Student: The target is a dinitrogenase iron-molybdenum cofactor biosynthesis domain-containing protein from Campylobacterota.

Target sequence: MLKKRRGKMKIAVPVKTNRENPAVAPLFGKAKWFAFVEDGKITIEENKASGGVRVVDWLLESGVDVLIIQHMGDSPYQILKEYDDVTIFYAGKERITLDEVLKKYEAEELTIVDDTNEHEIIRSH

Starting minibinder: HFNPEEREIMFDWVRRELKRATTLEEVAEILAIAMSGLADPADFERYIQIAREALEKKGISPSEYRIIVEPDPKNPGEVNARLIPLNNQ

Predicted complex (target, then binder):
Amino acid sequence: MLKKRRGKMKIAVPVKTNRENPAVAPLFGKAKWFAFVEDGKITIEENKASGGVRVVDWLLESGVDVLIIQHMGDSPYQILKEYDDVTIFYAGKERITLDEVLKKYEAEELTIVDDTNEHEIIRSH
Amino acid sequence: HFNPEEREIMFDWVRRELKRATTLEEVAEILAIAMSGLADPADFERYIQIAREALEKKGISPSEYRIIVEPDPKNPGEVNARLIPLNNQ
Repeated sequence: MLKKRRGKMKIAVPVKTNRENPAVAPLFGKAKWFAFVEDGKITIEENKASGGVRVVDWLLESGVDVLIIQHMGDSPYQILKEYDDVTIFYAGKERITLDEVLKKYEAEELTIVDDTNEHEIIRSH
Repeated sequence: HFNPEEREIMFDWVRRELKRATTLEEVAEILAIAMSGLADPADFERYIQIAREALEKKGISPSEYRIIVEPDPKNPGEVNARLIPLNNQ
């Protein structure tokens, strides 16, 4: 599979609503909607998967290169890590809108999630 | 519905956002986000209780406001939340 440049990546973001510039949904696997960003266009699609593992299957089949999340359960994270097809970015702890998080992504201000920081970034106590 | 870990992630998210909130309108927005989409209605009372606890830590008594939560008729799966200041003190 050919690696795409950052500006040509297909990005997925879980979102709370299907309206314009929705809030990023706090929990990946239970978001009702996902925003897909490709070629400068944003489309919002309903999440019809049942649970985070099936959301991962959907994203992989859709050709997603980048996933931007606030929080994610361990099971879907481990599956995404195993396939190594998707780069996961952390949206931060605070409420954030789709437009804001995409601006931070383009500015390279988001932290990549991997095994060294997963417990500190995704999970909270 | 959520497993126990996912539930705790959401409760912790709500607590962090409420700590940062500076207005009743922001508190309402946080509750609306937490209760919308695929949120589990069984957790709604817990989110409301977390909000009451956060407001009390800020010196705002439950007697100073009313929390109203209702479905958004225009957007299925969304919730409208409002915190109404109470005049009777």

Every structure and binding effect here is computed rather than measured.

Does L38D strengthen the binder's hold on the target?

Tutor: Yes, predicted binding strengthens greatly. In a binder loop, L38 rests against target K30, A31 and K32, whereas D38 forms a salt bridge with target K16. An acid probably suits this lysine-rich patch. Elsewhere, binder R16 and A34 gain hydrogen bonds, while E17 and E26 lose salt bridges to target R95. This mutant becomes the working design.

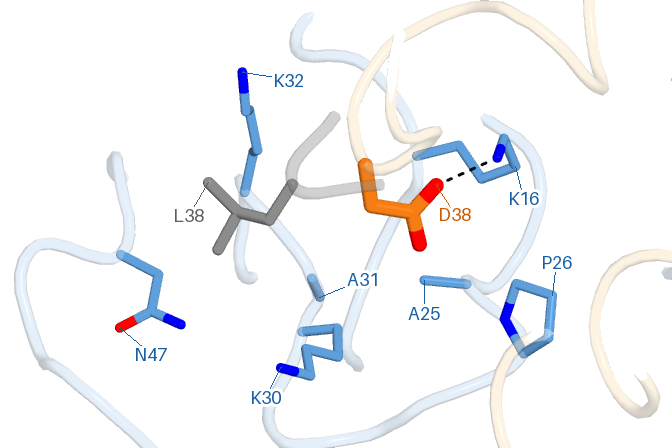
L38D near target K16, K30 and K32, with the old side chain gray, the new one orange and target residues blue. The close-ups each come from a single predicted structure, whose polar contacts are dashed; the description keeps to bonds found in a majority of the models.

Student: Weaker or stronger: the binder with W13F?

Tutor: Weaker, by prediction. W13, in the binder's first helix, lies against target K16, P26 and R95 and hydrogen-bonds to Q70. Phenylalanine still meets P26 and R95 but lacks the ring nitrogen for that bond, which may explain the decline.

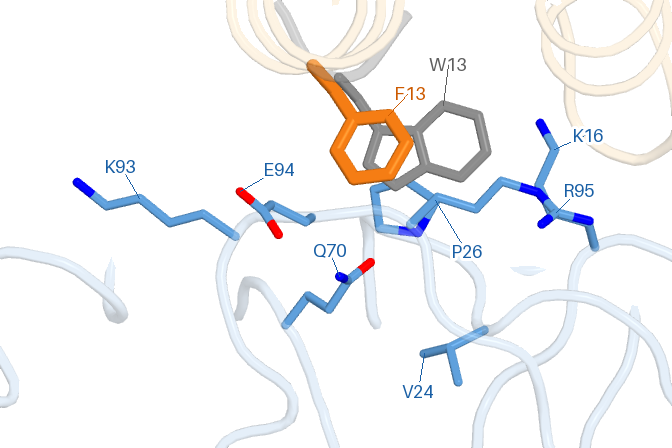
W13F beside target P26, Q70 and R95.

Student: True or false: the E17Y mutant binds less tightly than the working design.

Tutor: True, it is predicted to bind far less tightly. E17, also in the first helix, touches target R95, and the mutant cannot be placed reliably. A bulky neutral ring may be a poor substitute for an acid beside that arginine.

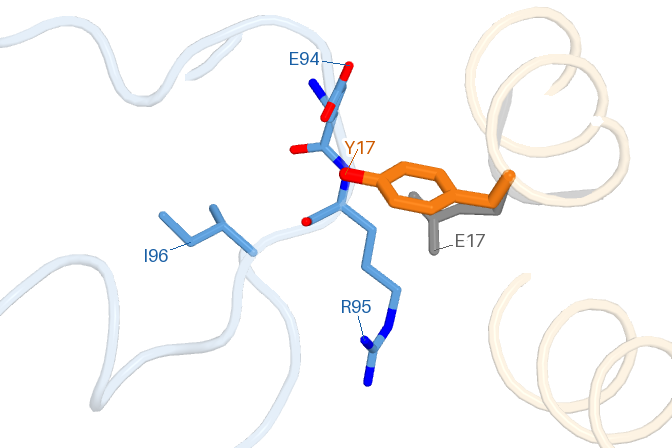
E17Y overlaid on the working design's pose, near target E94 and R95.

Student: With A34Y, does the binder become less sticky?

Tutor: Yes, much less sticky in the model. A34, in the second helix, hydrogen-bonds through its backbone to target K16. No dependable arrangement emerges for the mutant, so crowding by the larger side chain is only a guess.

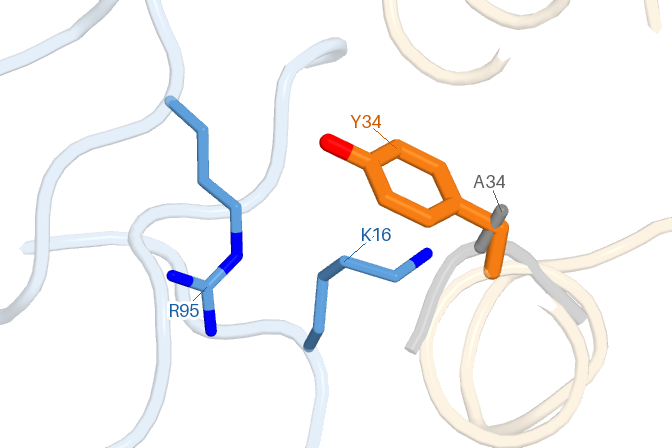
A34Y with target K16 and R95.

Student: Would you estimate that E6F improves, impairs or maintains binding?

Tutor: It is expected to impair binding severely. E6, in the first helix, touches target L27 and forms a salt bridge with K30. Phenylalanine cannot pair with that charge, a plausible cause, though the mutant's position is uncertain.

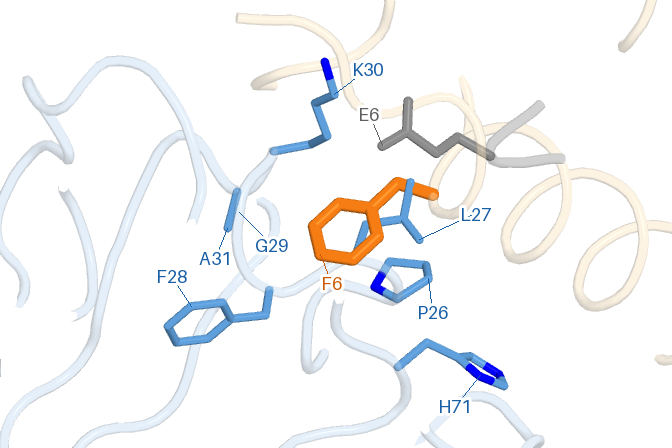
E6F superimposed on the working design's pose, near target L27 and K30.

Student: Does F2Y strengthen the binder's grip?

Tutor: Yes, modelled binding strengthens greatly. At this loop position, both rings lie against target L27 and K30, so local contacts do not explain the benefit of the added hydroxyl. Farther away, binder E17 and E26 regain their salt bridges to target R95, which may contribute, while binder R16 loses contact with target K93. The working design now carries L38D and F2Y.

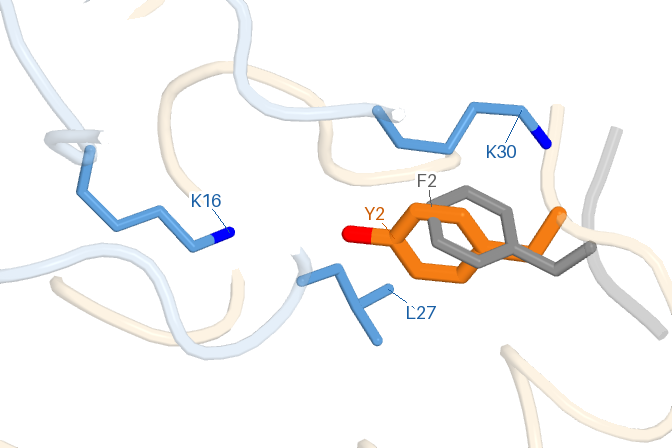
F2Y alongside target L27 and K30.

Student: Weaker or stronger with R20V and S36E together?

Tutor: Much weaker, the prediction says. R20, in the first helix, forms a salt bridge with target E94, and the binder's loop residue S36 makes a backbone hydrogen bond to target K16. Valine cannot keep that bridge, but the mutant has no trustworthy placement, and neither replacement can be blamed alone.

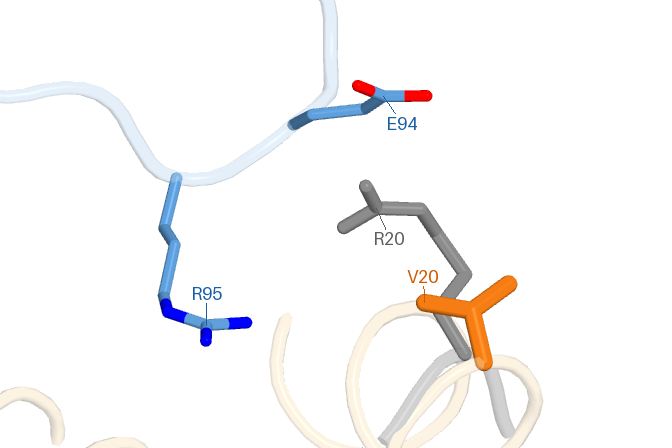
R20V laid onto the working design's pose, by target E94 and R95.

Student: True or false: combining W13F and E78K loosens binding.

Tutor: True, computed binding is far looser, and how the mutant sits is unclear. Binder W13 supplies the hydrogen bond to target Q70, while E78, in a binder loop, touches target T17 and pairs with R19. W13F is unfavorable alone, and a lysine near that arginine may add repulsion.

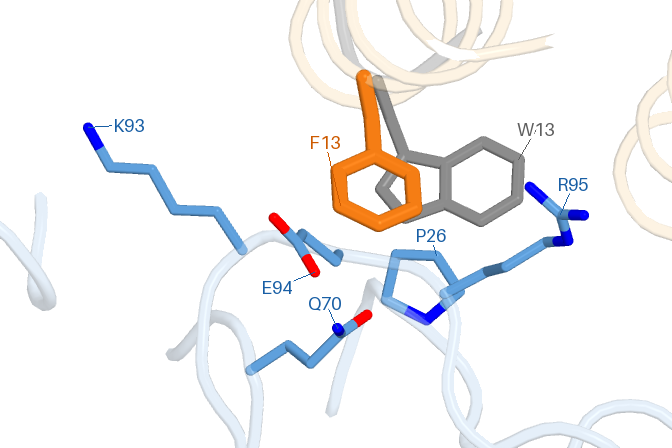
W13F overlaid on the working design's pose, among target P26, Q70 and R95.

Student: With I9D and R20N, is the binder less sticky?

Tutor: Yes, it is predicted to be far less sticky. Both sit in the first helix. I9 nestles against target L27, H71 and R123, whereas D9 offers just a salt bridge to R123. N20 only grazes target E94, losing the arginine's salt bridge. The new charge pair apparently cannot offset these losses, though their shares are unknown.

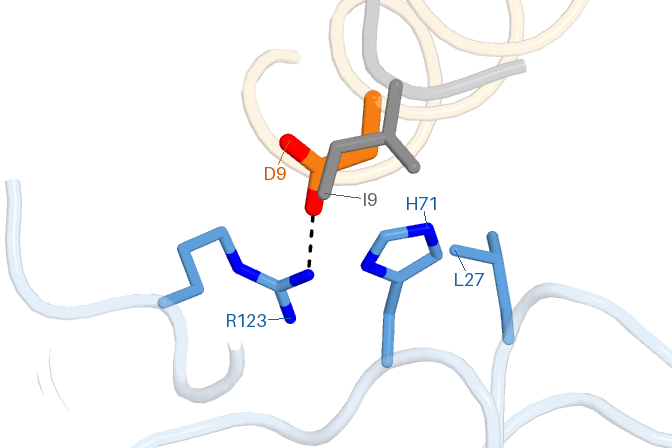
I9D with target L27, H71 and R123.

Student: What is your estimate for H1T: improved, impaired or maintained binding?

Tutor: Likely maintained, according to the model. Either residue at the binder's tip hydrogen-bonds to target K30 through its backbone, so the side chain seems to matter little. The working design keeps H1.

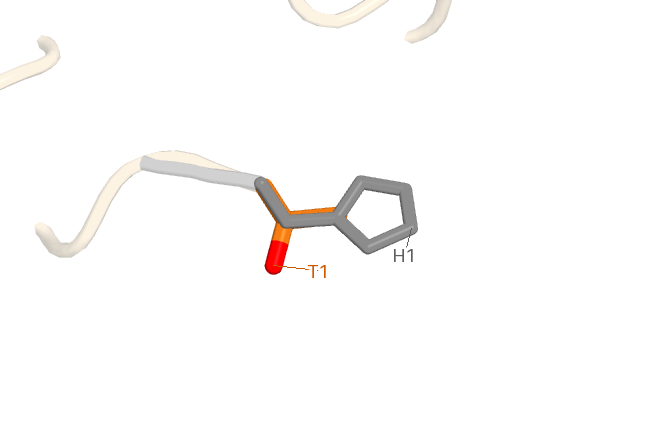
H1T, with no target residue near enough to be drawn.

Student: Do A32E and N80H together strengthen the hold?

Tutor: Yes, they strengthen predicted binding. Neither A32 in the second helix nor N80 in the second strand has a lasting target contact. E32 forms a salt bridge with target R19, which H80 merely brushes, while binder E78 gives up its own bridge to that arginine. The new pairing may help, but neither replacement is tested alone. Both join the working design.

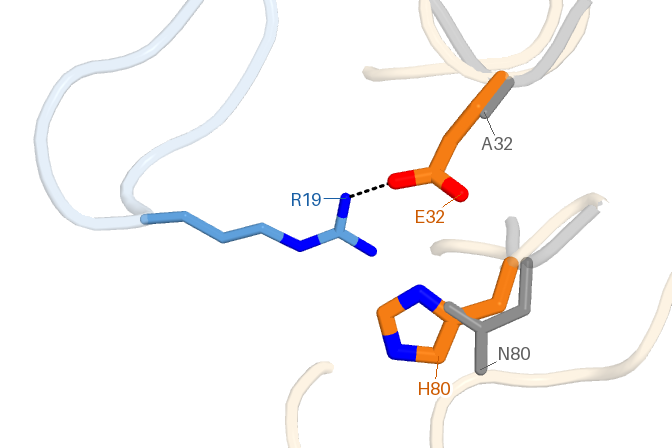
A32E and N80H near target R19.

Student: Is the binder weaker or stronger with E26H?

Tutor: Much weaker, as computed. E26, in the second helix, forms a salt bridge with target R95, where histidine makes only a hydrogen bond. Packing against R95 shifts from binder I30 to I33, and binder G37 loses its backbone bond to target K16. The arginine appears to favor a full negative charge here.

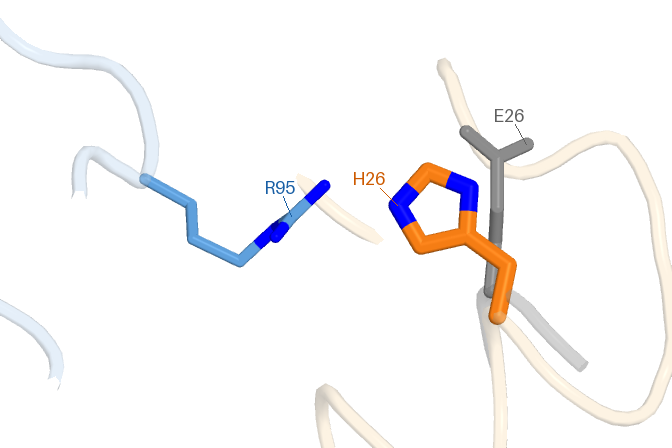
E26H beside target R95.

Student: True or false: the E17R mutant binds less tightly than the working design.

Tutor: True, and the predicted drop is large. Binder E17 now touches target E94 and holds R95 by both a salt bridge and a hydrogen bond to its backbone. The mutant finds no reliable fit. Repulsion is plausible, and since tyrosine also fares badly, losing the acid itself probably matters.

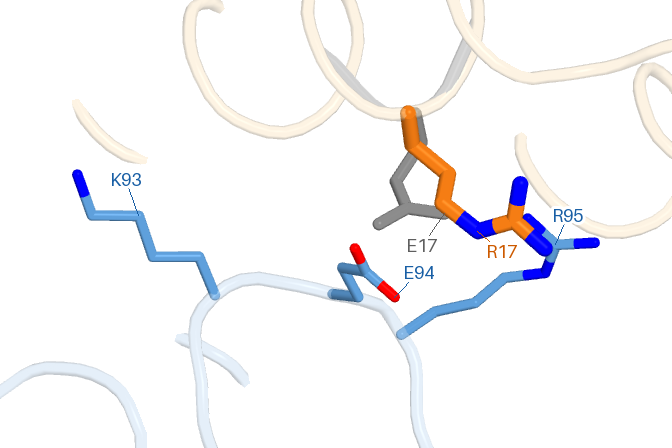
E17R laid onto the working design's pose, near target K93, E94 and R95.

Student: Does R20E make the binder less sticky?

Tutor: Yes, less sticky in the prediction. Binder R20 pairs with target E94 despite the like charge of nearby R95, whereas E20 engages neither consistently. Losing that pairing could also contribute to the valine and asparagine results.

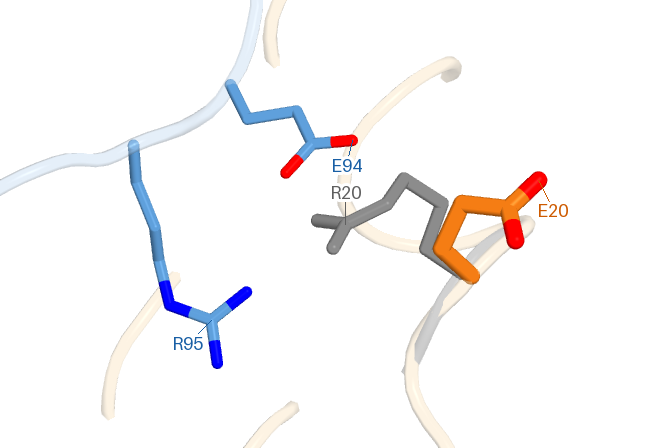
R20E with target E94 and R95.

Student: Estimate whether E78K alone improves, impairs or maintains binding.

Tutor: It is expected to impair binding sharply. Binder E78 now only skims the target, while K78 settles against target T17 and R19. Binder D72 loses its salt bridge to R19, and binder V79 and G37 lose backbone bonds to target R19 and K16, respectively. Added positive charge probably unsettles this basic region.

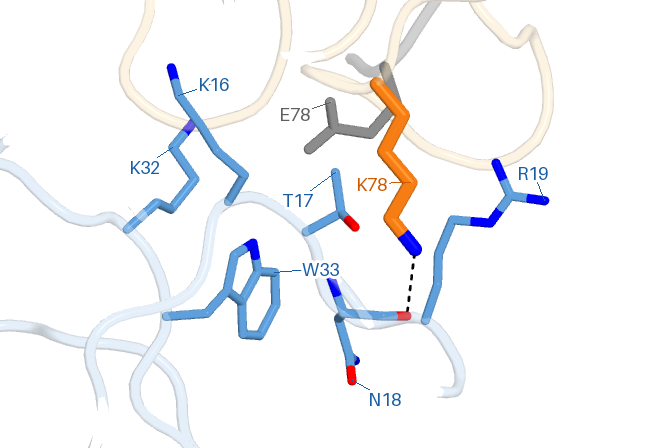
E78K near target K16, T17 and R19.

Student: Does Y2E strengthen the binder's hold?

Tutor: No, predicted binding gets weaker. Binder Y2 lies against target L27 and K30, but glutamate makes no stable contact, and binder H1 and E6 lose their bonds to K30. This spot seems to need a ring's packing, even with a lysine nearby.

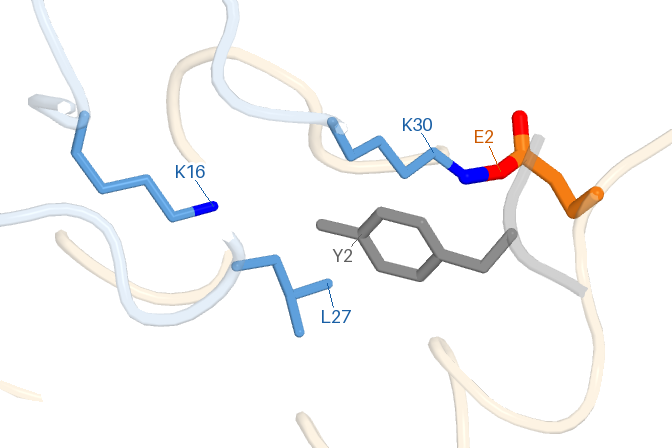
Y2E alongside target K16, L27 and K30.

Student: Which design comes out best overall?

Tutor: The one carrying F2Y, A32E, L38D and N80H. It is predicted to bind far better than the start, and its interface is modelled with confidence.

Final sequence: HYNPEEREIMFDWVRRELKRATTLEEVAEILEIAMSGDADPADFERYIQIAREALEKKGISPSEYRIIVEPDPKNPGEVHARLIPLNNQ

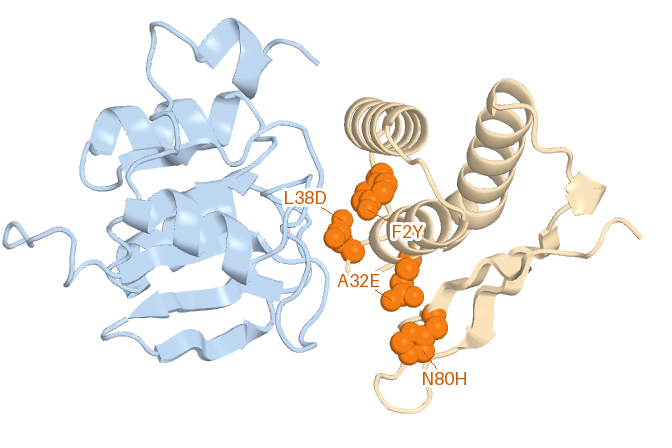
The whole final complex, with the target pale blue, the binder pale orange and side chains that differ from the start as orange spheres.

Student: What does this target want from a binder?

Tutor: The predictions favor acids facing its basic residues: binder D38 at target K16, E6 at K30, and E17 and E26 at R95. Binder E32 at target R19 fits that pattern, though its support comes jointly with H80. Binder position 20 faces the acidic target E94 and favors arginine.

They also favor rings, with tyrosine at binder position 2 against target L27 and K30, and tryptophan at 13 against target P26 and bonded to Q70. Nonpolar packing by binder I9 looks useful, though less certainly.

The models argue against removing those charge pairs, trading the ring at position 2 for an acid, or putting lysine at 78. Position 34 is probably best kept small, as the binder's backbone holds target K16 close by.